The target was a YdhG-like domain-containing protein from Cohaesibacter.

Target sequence: MTQSLDKMSKDVEAAFAAFPDPARMALLTVRRWIHEIAGARSDVGAIHEEVKWGQPSFATRPKTGCPIRLGMPKDGRSAALYVPCQSKLIAQLREHYDASPPANWQFEGKRAIHFDPTKPLPETELRHAITLGLTYYSAKRD

Starting nanobody, numbered sequentially along the chain: QVQLQESGGGLVQAGGSLRLSCAASGSITSDTEMGWYRQAPGKQREFVAISYGGDGDSAGSVKGRFTISRDNAKNTVYLQMNSLEPEDTAVYYCNVEVNFESYWGQGTQVTVSA

All structures here were modeled, so every effect on binding is a prediction and not a measurement.

The first step, N95L in the nanobody's CDR3, improved predicted binding. Asn95 had hydrogen bonded to target Lys52 and rested against target Trp53. Leucine gave up the hydrogen bond but stayed against the tryptophan, which the binder's Glu97 now packed against too. Better packing around this large aromatic side chain probably outweighed the lost bond. The variant became the parent.

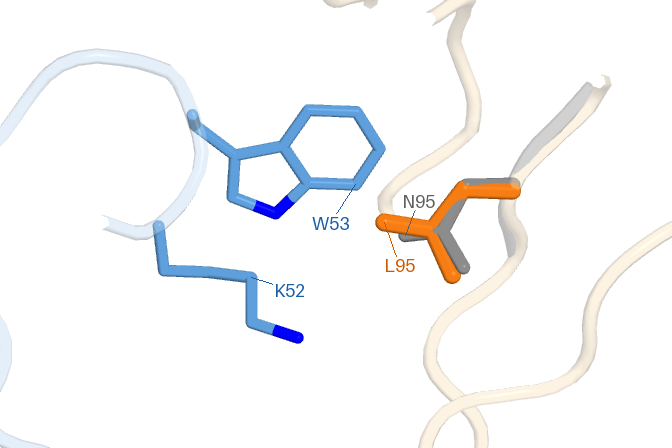
N95L beside target Lys52 and Trp53, with the old side chain in gray, the new one in orange and target residues in blue. The close-ups each come from a single predicted structure, whose polar contacts are dashed; the description keeps to bonds found in a majority of the models.

With E97D, also in CDR3, predicted affinity increased again. Aspartate preserved the salt bridge to target Lys52, the packing against Trp53 and the backbone hydrogen bond to Gln86. It also formed a hydrogen bond to Trp53, while the binder's Glu33 lost its own. The shorter side chain seemed to place the same charge more suitably between lysine and tryptophan, and the change was carried forward.

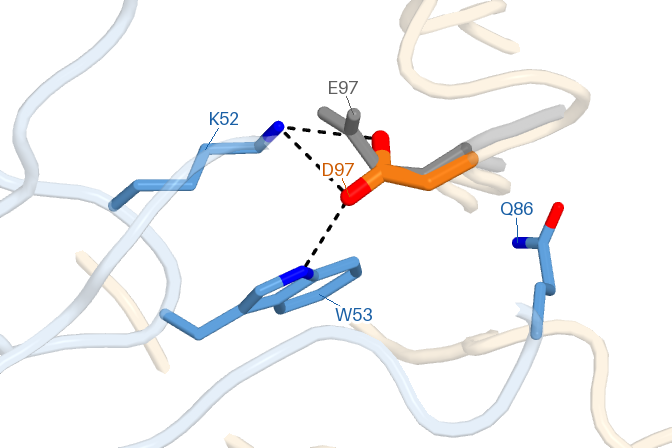
E97D with target Lys52, Trp53 and Gln86.

D57V, in CDR2, was predicted to be strongly deleterious. Asp57 had lain against target Lys74, whereas valine found no stable partner. The binder's Asp55 gained packing against that lysine, but its Asp31 lost packing against target Gln86 and Lys110, and its Tyr52 against Cys85. Removing an acid near a lysine may have unsettled the wider fit. The parent was retained.

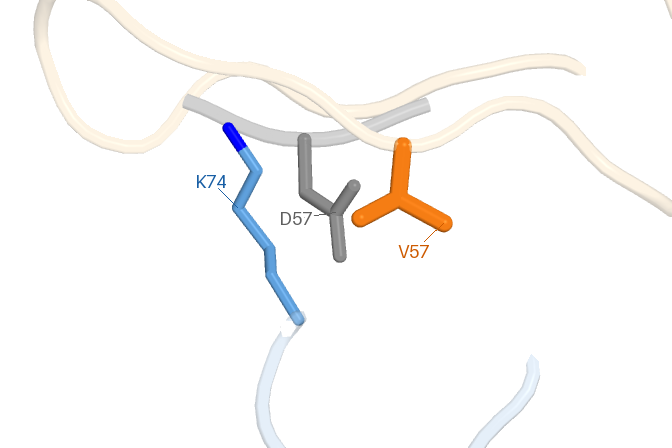
D57V near target Lys74.

Predicted affinity was lower for Y52N, another CDR2 change, and it was set aside. The tyrosine had covered target Cys85 and Arg111 and hydrogen bonded to the arginine; asparagine only grazed them. The binder's Asp55 and Asp57 also lost their interactions with target Lys74. A small amide probably could not replace the broad surface of an aromatic ring.

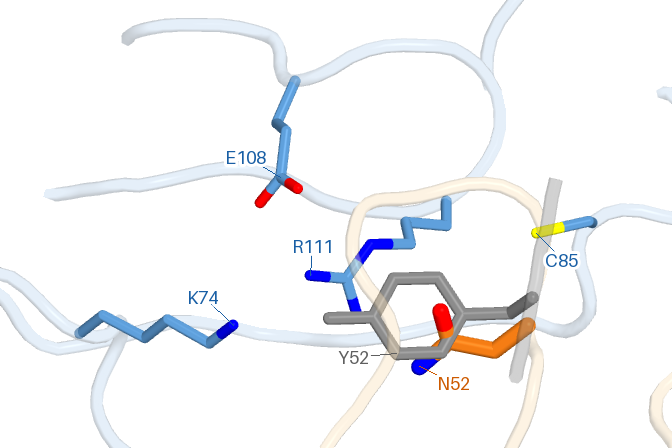
Y52N among target Lys74, Cys85, Glu108 and Arg111.

In CDR1, D31N reduced predicted binding and was not adopted. Asp31 had formed a salt bridge with target Lys110 and packed against Cys85, Gln86 and Lys110. Asparagine retained only the Cys85 contact. Because the two side chains are almost the same size and shape, the result pointed to the negative charge as the useful feature.

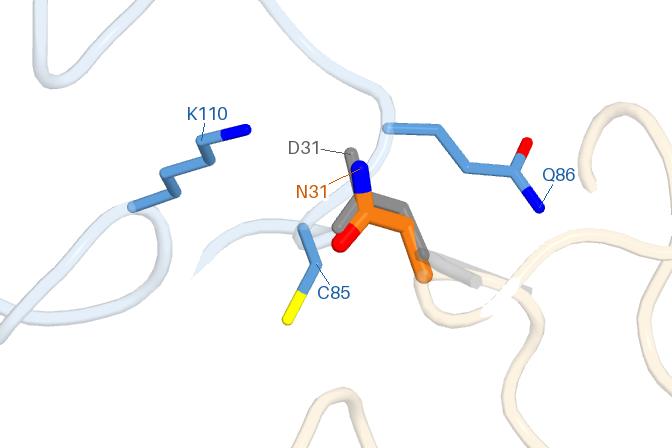
D31N with target Cys85, Gln86 and Lys110.

The combination M34L+D97E+F100S was predicted to bind much worse than the parent, which stayed in place. In CDR1, residue 34 remained only marginally in contact with target Trp53. Glu97 kept the salt bridge to target Lys52 but lost the hydrogen bonds to Trp53 and Gln86. In CDR3, Phe100 had nestled against target Cys66, Pro67, Pro84 and the helical residues Tyr136 and Tyr137, of which serine reached only Pro67. Uncovering this hydrophobic patch was a plausible cost, although the effects of the three changes could not be separated.

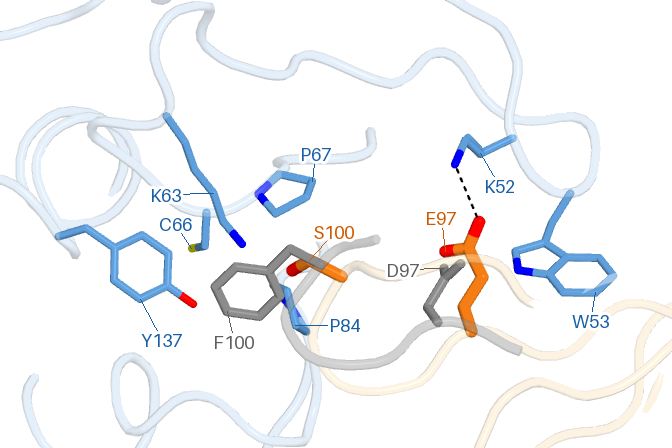
F100S and D97E with target residues including Lys52, Trp53, Pro67, Pro84 and Tyr137.

Y52W left predicted binding essentially unchanged, so the parent kept its tyrosine. Tryptophan still packed against target Arg111, though without the hydrogen bond or the Cys85 contact. Taken with the asparagine result, this suggested that a large ring, which can lie against an arginine's flat charged group, mattered more than that particular hydrogen bond.

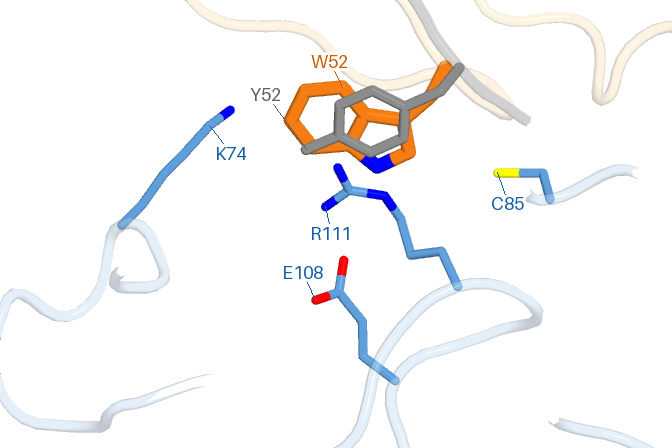
Y52W among target Lys74, Cys85, Glu108 and Arg111.

For I50S+D97N+F100R, predicted affinity fell sharply, and the variant was dropped. No reliable binding pose emerged, so only the parent's contacts could inform an explanation. The changes shrank a CDR2 side chain that leaned on target Trp53, neutralized a partner of Lys52 and put a positive charge where phenylalanine had met the hydrophobic patch. Any of these could have contributed.

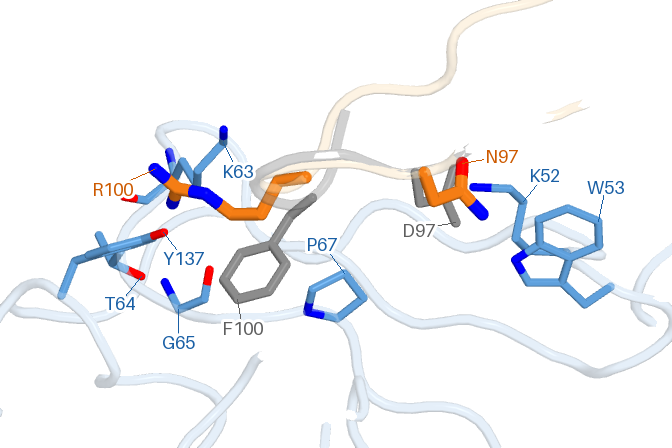
F100R and D97N overlaid on the parent's pose, near target Lys52, Trp53, Lys63, Pro67 and Tyr137.

The CDR1 change E33N was predicted to be deleterious and was not kept. Glu33 had formed a salt bridge with target Arg69; the shorter, neutral asparagine settled against Trp53 instead. The binder's Asp31 and Tyr52 also lost some packing. The charge or the reach of glutamate, or both, appeared useful here.

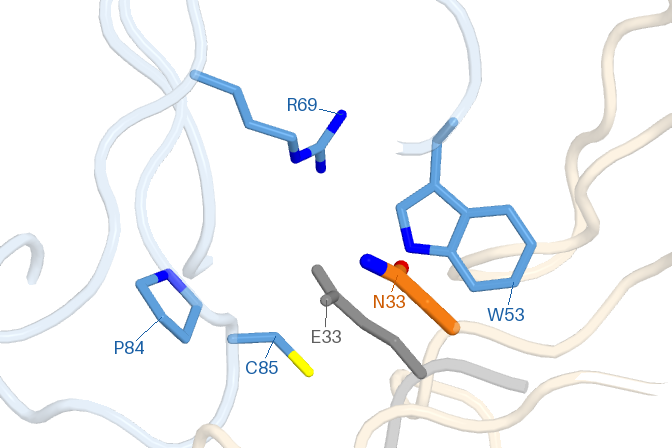
E33N with target Trp53, Arg69, Pro84 and Cys85.

Predicted binding was greatly reduced by E101Y in CDR3, leaving the parent as it was. Glu101 had paired with Lys63 in a target loop, a residue that tyrosine scarcely contacted. The backbone hydrogen bond from the binder's Asn99 to Lys63 also disappeared, suggesting that the salt bridge had helped hold this stretch of CDR3 against the target.

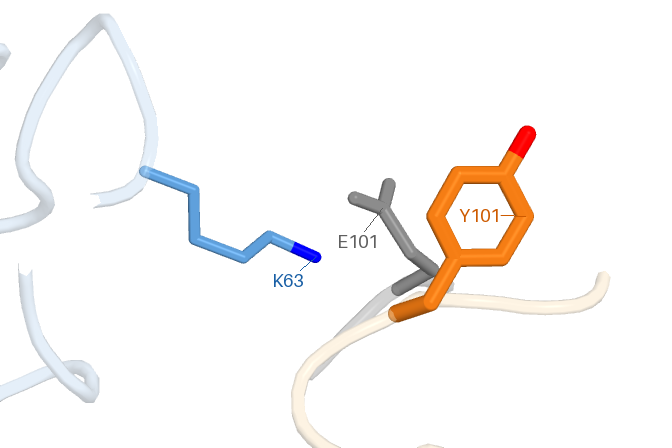
E101Y beside target Lys63.

D57L gave a much lower predicted affinity and was discarded. Unlike valine, leucine preserved the packing against target Lys74, yet the binder's Asp31 and Tyr52 lost the same contacts as before. Touching the lysine was apparently not enough. Aspartate may have contributed through its charge or by shaping CDR2, but the contacts did not settle the matter.

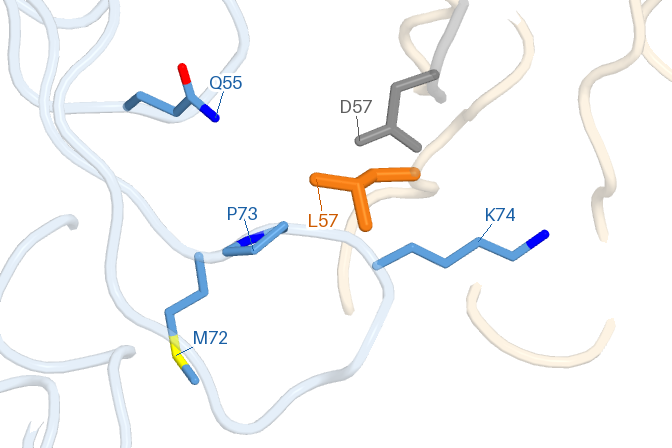
D57L near target Gln55, Met72, Pro73 and Lys74.

Next, T32S+G35W+G56W was predicted to bind far worse, and the parent was retained. The variant could not be placed on the target with confidence. In the parent's CDR1, Thr32 had only brushed target Gln86, as Gly35 had Trp53, while Gly56 in CDR2 bonded to Lys74 through its backbone. Replacing glycines with tryptophans may have crowded the interface or the nanobody itself, but no single change could be blamed.

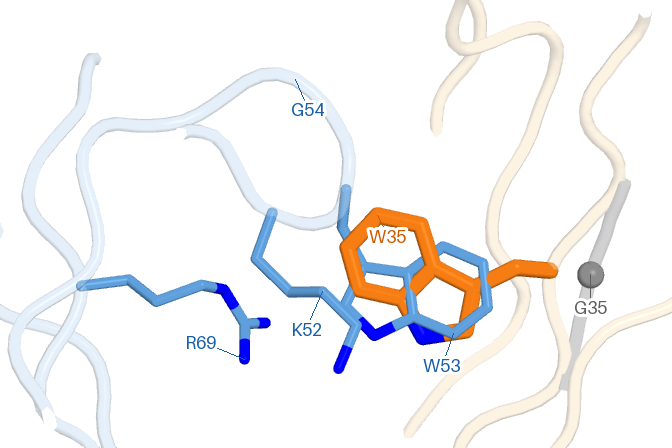
G35W overlaid on the parent's pose, with target Lys52, Trp53, Gly54 and Arg69.

N99K, in CDR3, caused a large decrease in predicted affinity and was also passed over. Asn99 had made backbone hydrogen bonds to target Lys63 and Gln86. Lysine could in principle have done the same, and the variant yielded no trustworthy pose to show what had happened. An added positive charge near Lys63 or an altered loop shape were possible explanations.

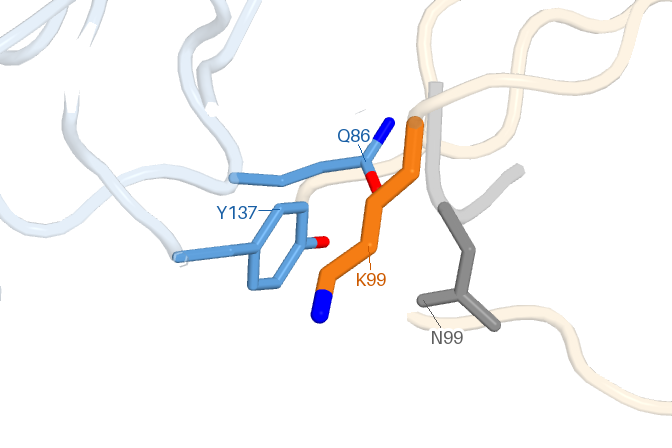
N99K overlaid on the parent's pose, near target Gln86 and Tyr137.

The step G53T+G56Y+L95E was predicted to be beneficial and supplied the new parent. In CDR2, Thr53 packed against target Cys85 and Lys110, where glycine had only skimmed Cys85, and Tyr56 kept the backbone hydrogen bond to Lys74. In CDR3, Glu95 exchanged leucine's packing for a salt bridge to target Lys52 and a hydrogen bond to Trp53.

Nearby, the binder's Glu33 left target Arg69 and hydrogen bonded to Gln86 and the Cys85 backbone. Its Tyr52 switched hydrogen-bond partners from target Arg111 to Arg69, and its Asp57 no longer packed against Lys74. A second acid at target Lys52 and fuller coverage of Cys85 were both plausible benefits, but none of the changes was tested alone.

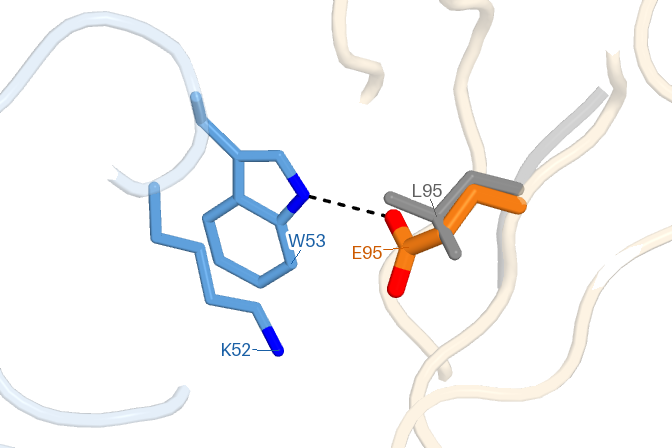
L95E with target Lys52 and Trp53.

Against this parent, F100V was predicted to bind worse and was not taken forward. Valine contacted target Lys63, Pro67 and Tyr137 but missed Cys66, Pro84, Ser87 and Tyr136, which phenylalanine had reached. The binder's Glu101 also lost its salt bridge to Lys63. Hydrophobicity alone seemed insufficient, since a small branched side chain could not span the patch.

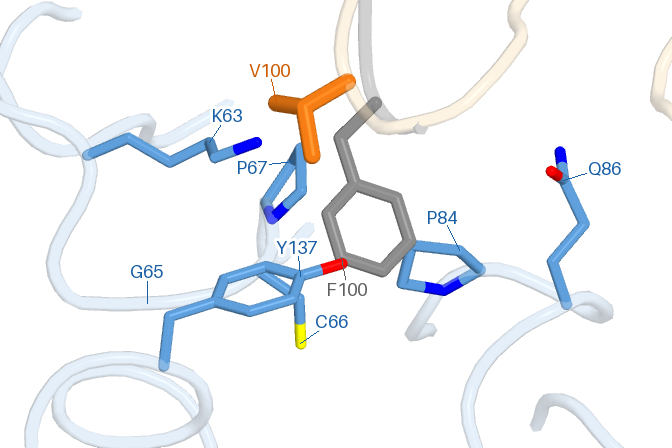
F100V with target residues including Lys63, Cys66, Pro67, Pro84 and Tyr137.

Predicted affinity decreased markedly with D55W in CDR2, so the aspartate stayed. In the parent it formed salt bridges with target Lys74 and Arg111, despite lying close to the similarly charged Glu108. Tryptophan packed against both basic residues but could not pair with their charges, and the binder's Glu33 and Tyr52 lost some packing. The salt bridges were probably worth more than any relief from repulsion.

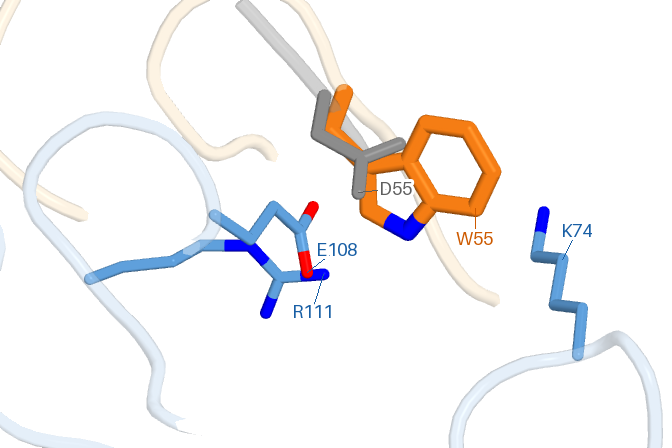
D55W among target Lys74, Glu108 and Arg111.

D31S+E33Q+Y52L was predicted to be highly deleterious and was rejected. Its position on the target was too uncertain for new contacts to be assigned. It removed two CDR1 acids, one paired with target Lys110 and one bonded to Cys85 and Gln86, along with the CDR2 ring. The result agreed with the earlier single changes at these positions without revealing which loss mattered most.

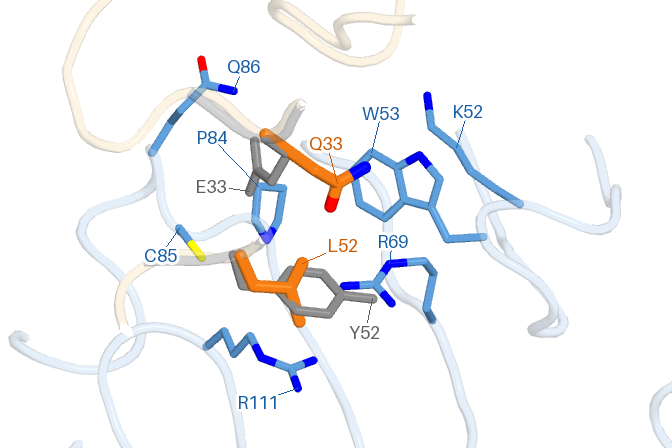
E33Q and Y52L overlaid on the parent's pose, near target Trp53, Arg69, Cys85, Gln86 and Arg111.

With Y52A, predicted affinity was far lower, and the parent again remained. Tyr52 had packed against target Trp53, Arg69, Cys85 and Arg111 and hydrogen bonded to Arg69. Alanine made only glancing contact with Cys85 and Arg111, and the binder's Thr53 lost its packing against Cys85. As with asparagine, the likely cause was the space left by the missing ring.

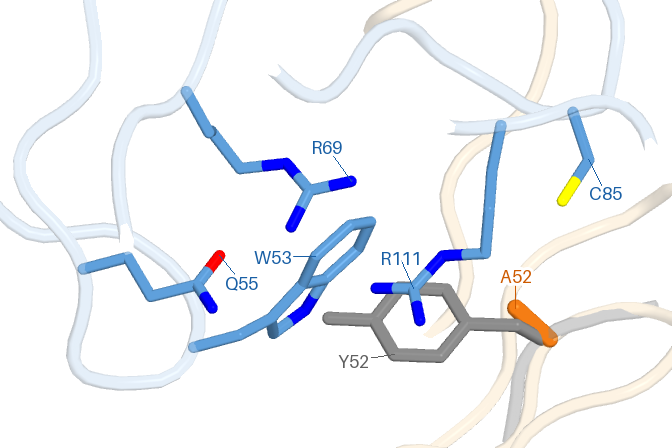
Y52A with target Trp53, Gln55, Arg69, Cys85 and Arg111.

The best design overall was the parent produced by G53T+G56Y+L95E, which differed from the starting nanobody by G53T+G56Y+N95E+E97D. Its interface was modeled with confidence, and its predicted affinity was much higher than at the start.

Final nanobody: QVQLQESGGGLVQAGGSLRLSCAASGSITSDTEMGWYRQAPGKQREFVAISYTGDYDSAGSVKGRFTISRDNAKNTVYLQMNSLEPEDTAVYYCEVDVNFESYWGQGTQVTVSA

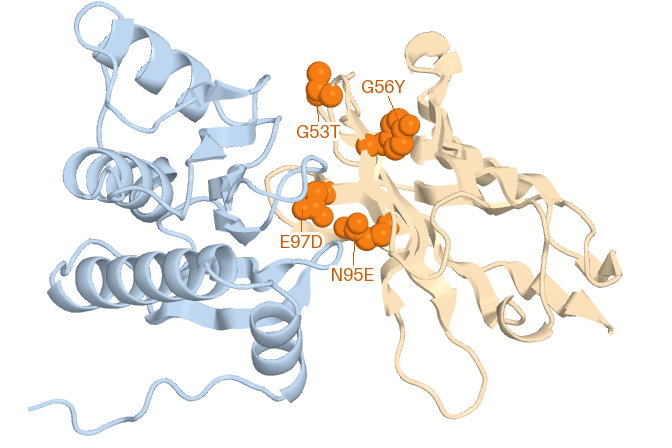
The final complex, with the target in pale blue, the binder in pale orange and side chains that differ from the start as orange spheres.

The predictions favored a binder that met this target's basic residues with acids. Asp31 paired with target Lys110, Asp55 with Lys74 and Arg111, Glu95 and Asp97 with Lys52, and Glu101 with Lys63. Aspartate was preferred to glutamate at binder position 97. At position 95, leucine improved on asparagine, while glutamate was supported only as part of a combination, as were Thr53 and Tyr56. The binder's Glu33, Asp57 and Asn99 were also best left in place, although the reasons for the latter two were unclear.

The predictions also favored large aromatic side chains at two binder positions: phenylalanine at 100, spanning the patch of target Cys66, Pro67, Pro84, Tyr136 and Tyr137, and tyrosine at 52 beside target Arg69 and Arg111, with tryptophan comparable in the earlier parent. Target Trp53 remained surrounded by the binder's framework residues Tyr37 and Phe47, together with Ile50 and the acids at 33, 95 and 97. The changes to avoid, by these predictions, were shrinking the rings at 52 and 100, replacing the interface acids with neutral or hydrophobic residues, and introducing lysine at 99.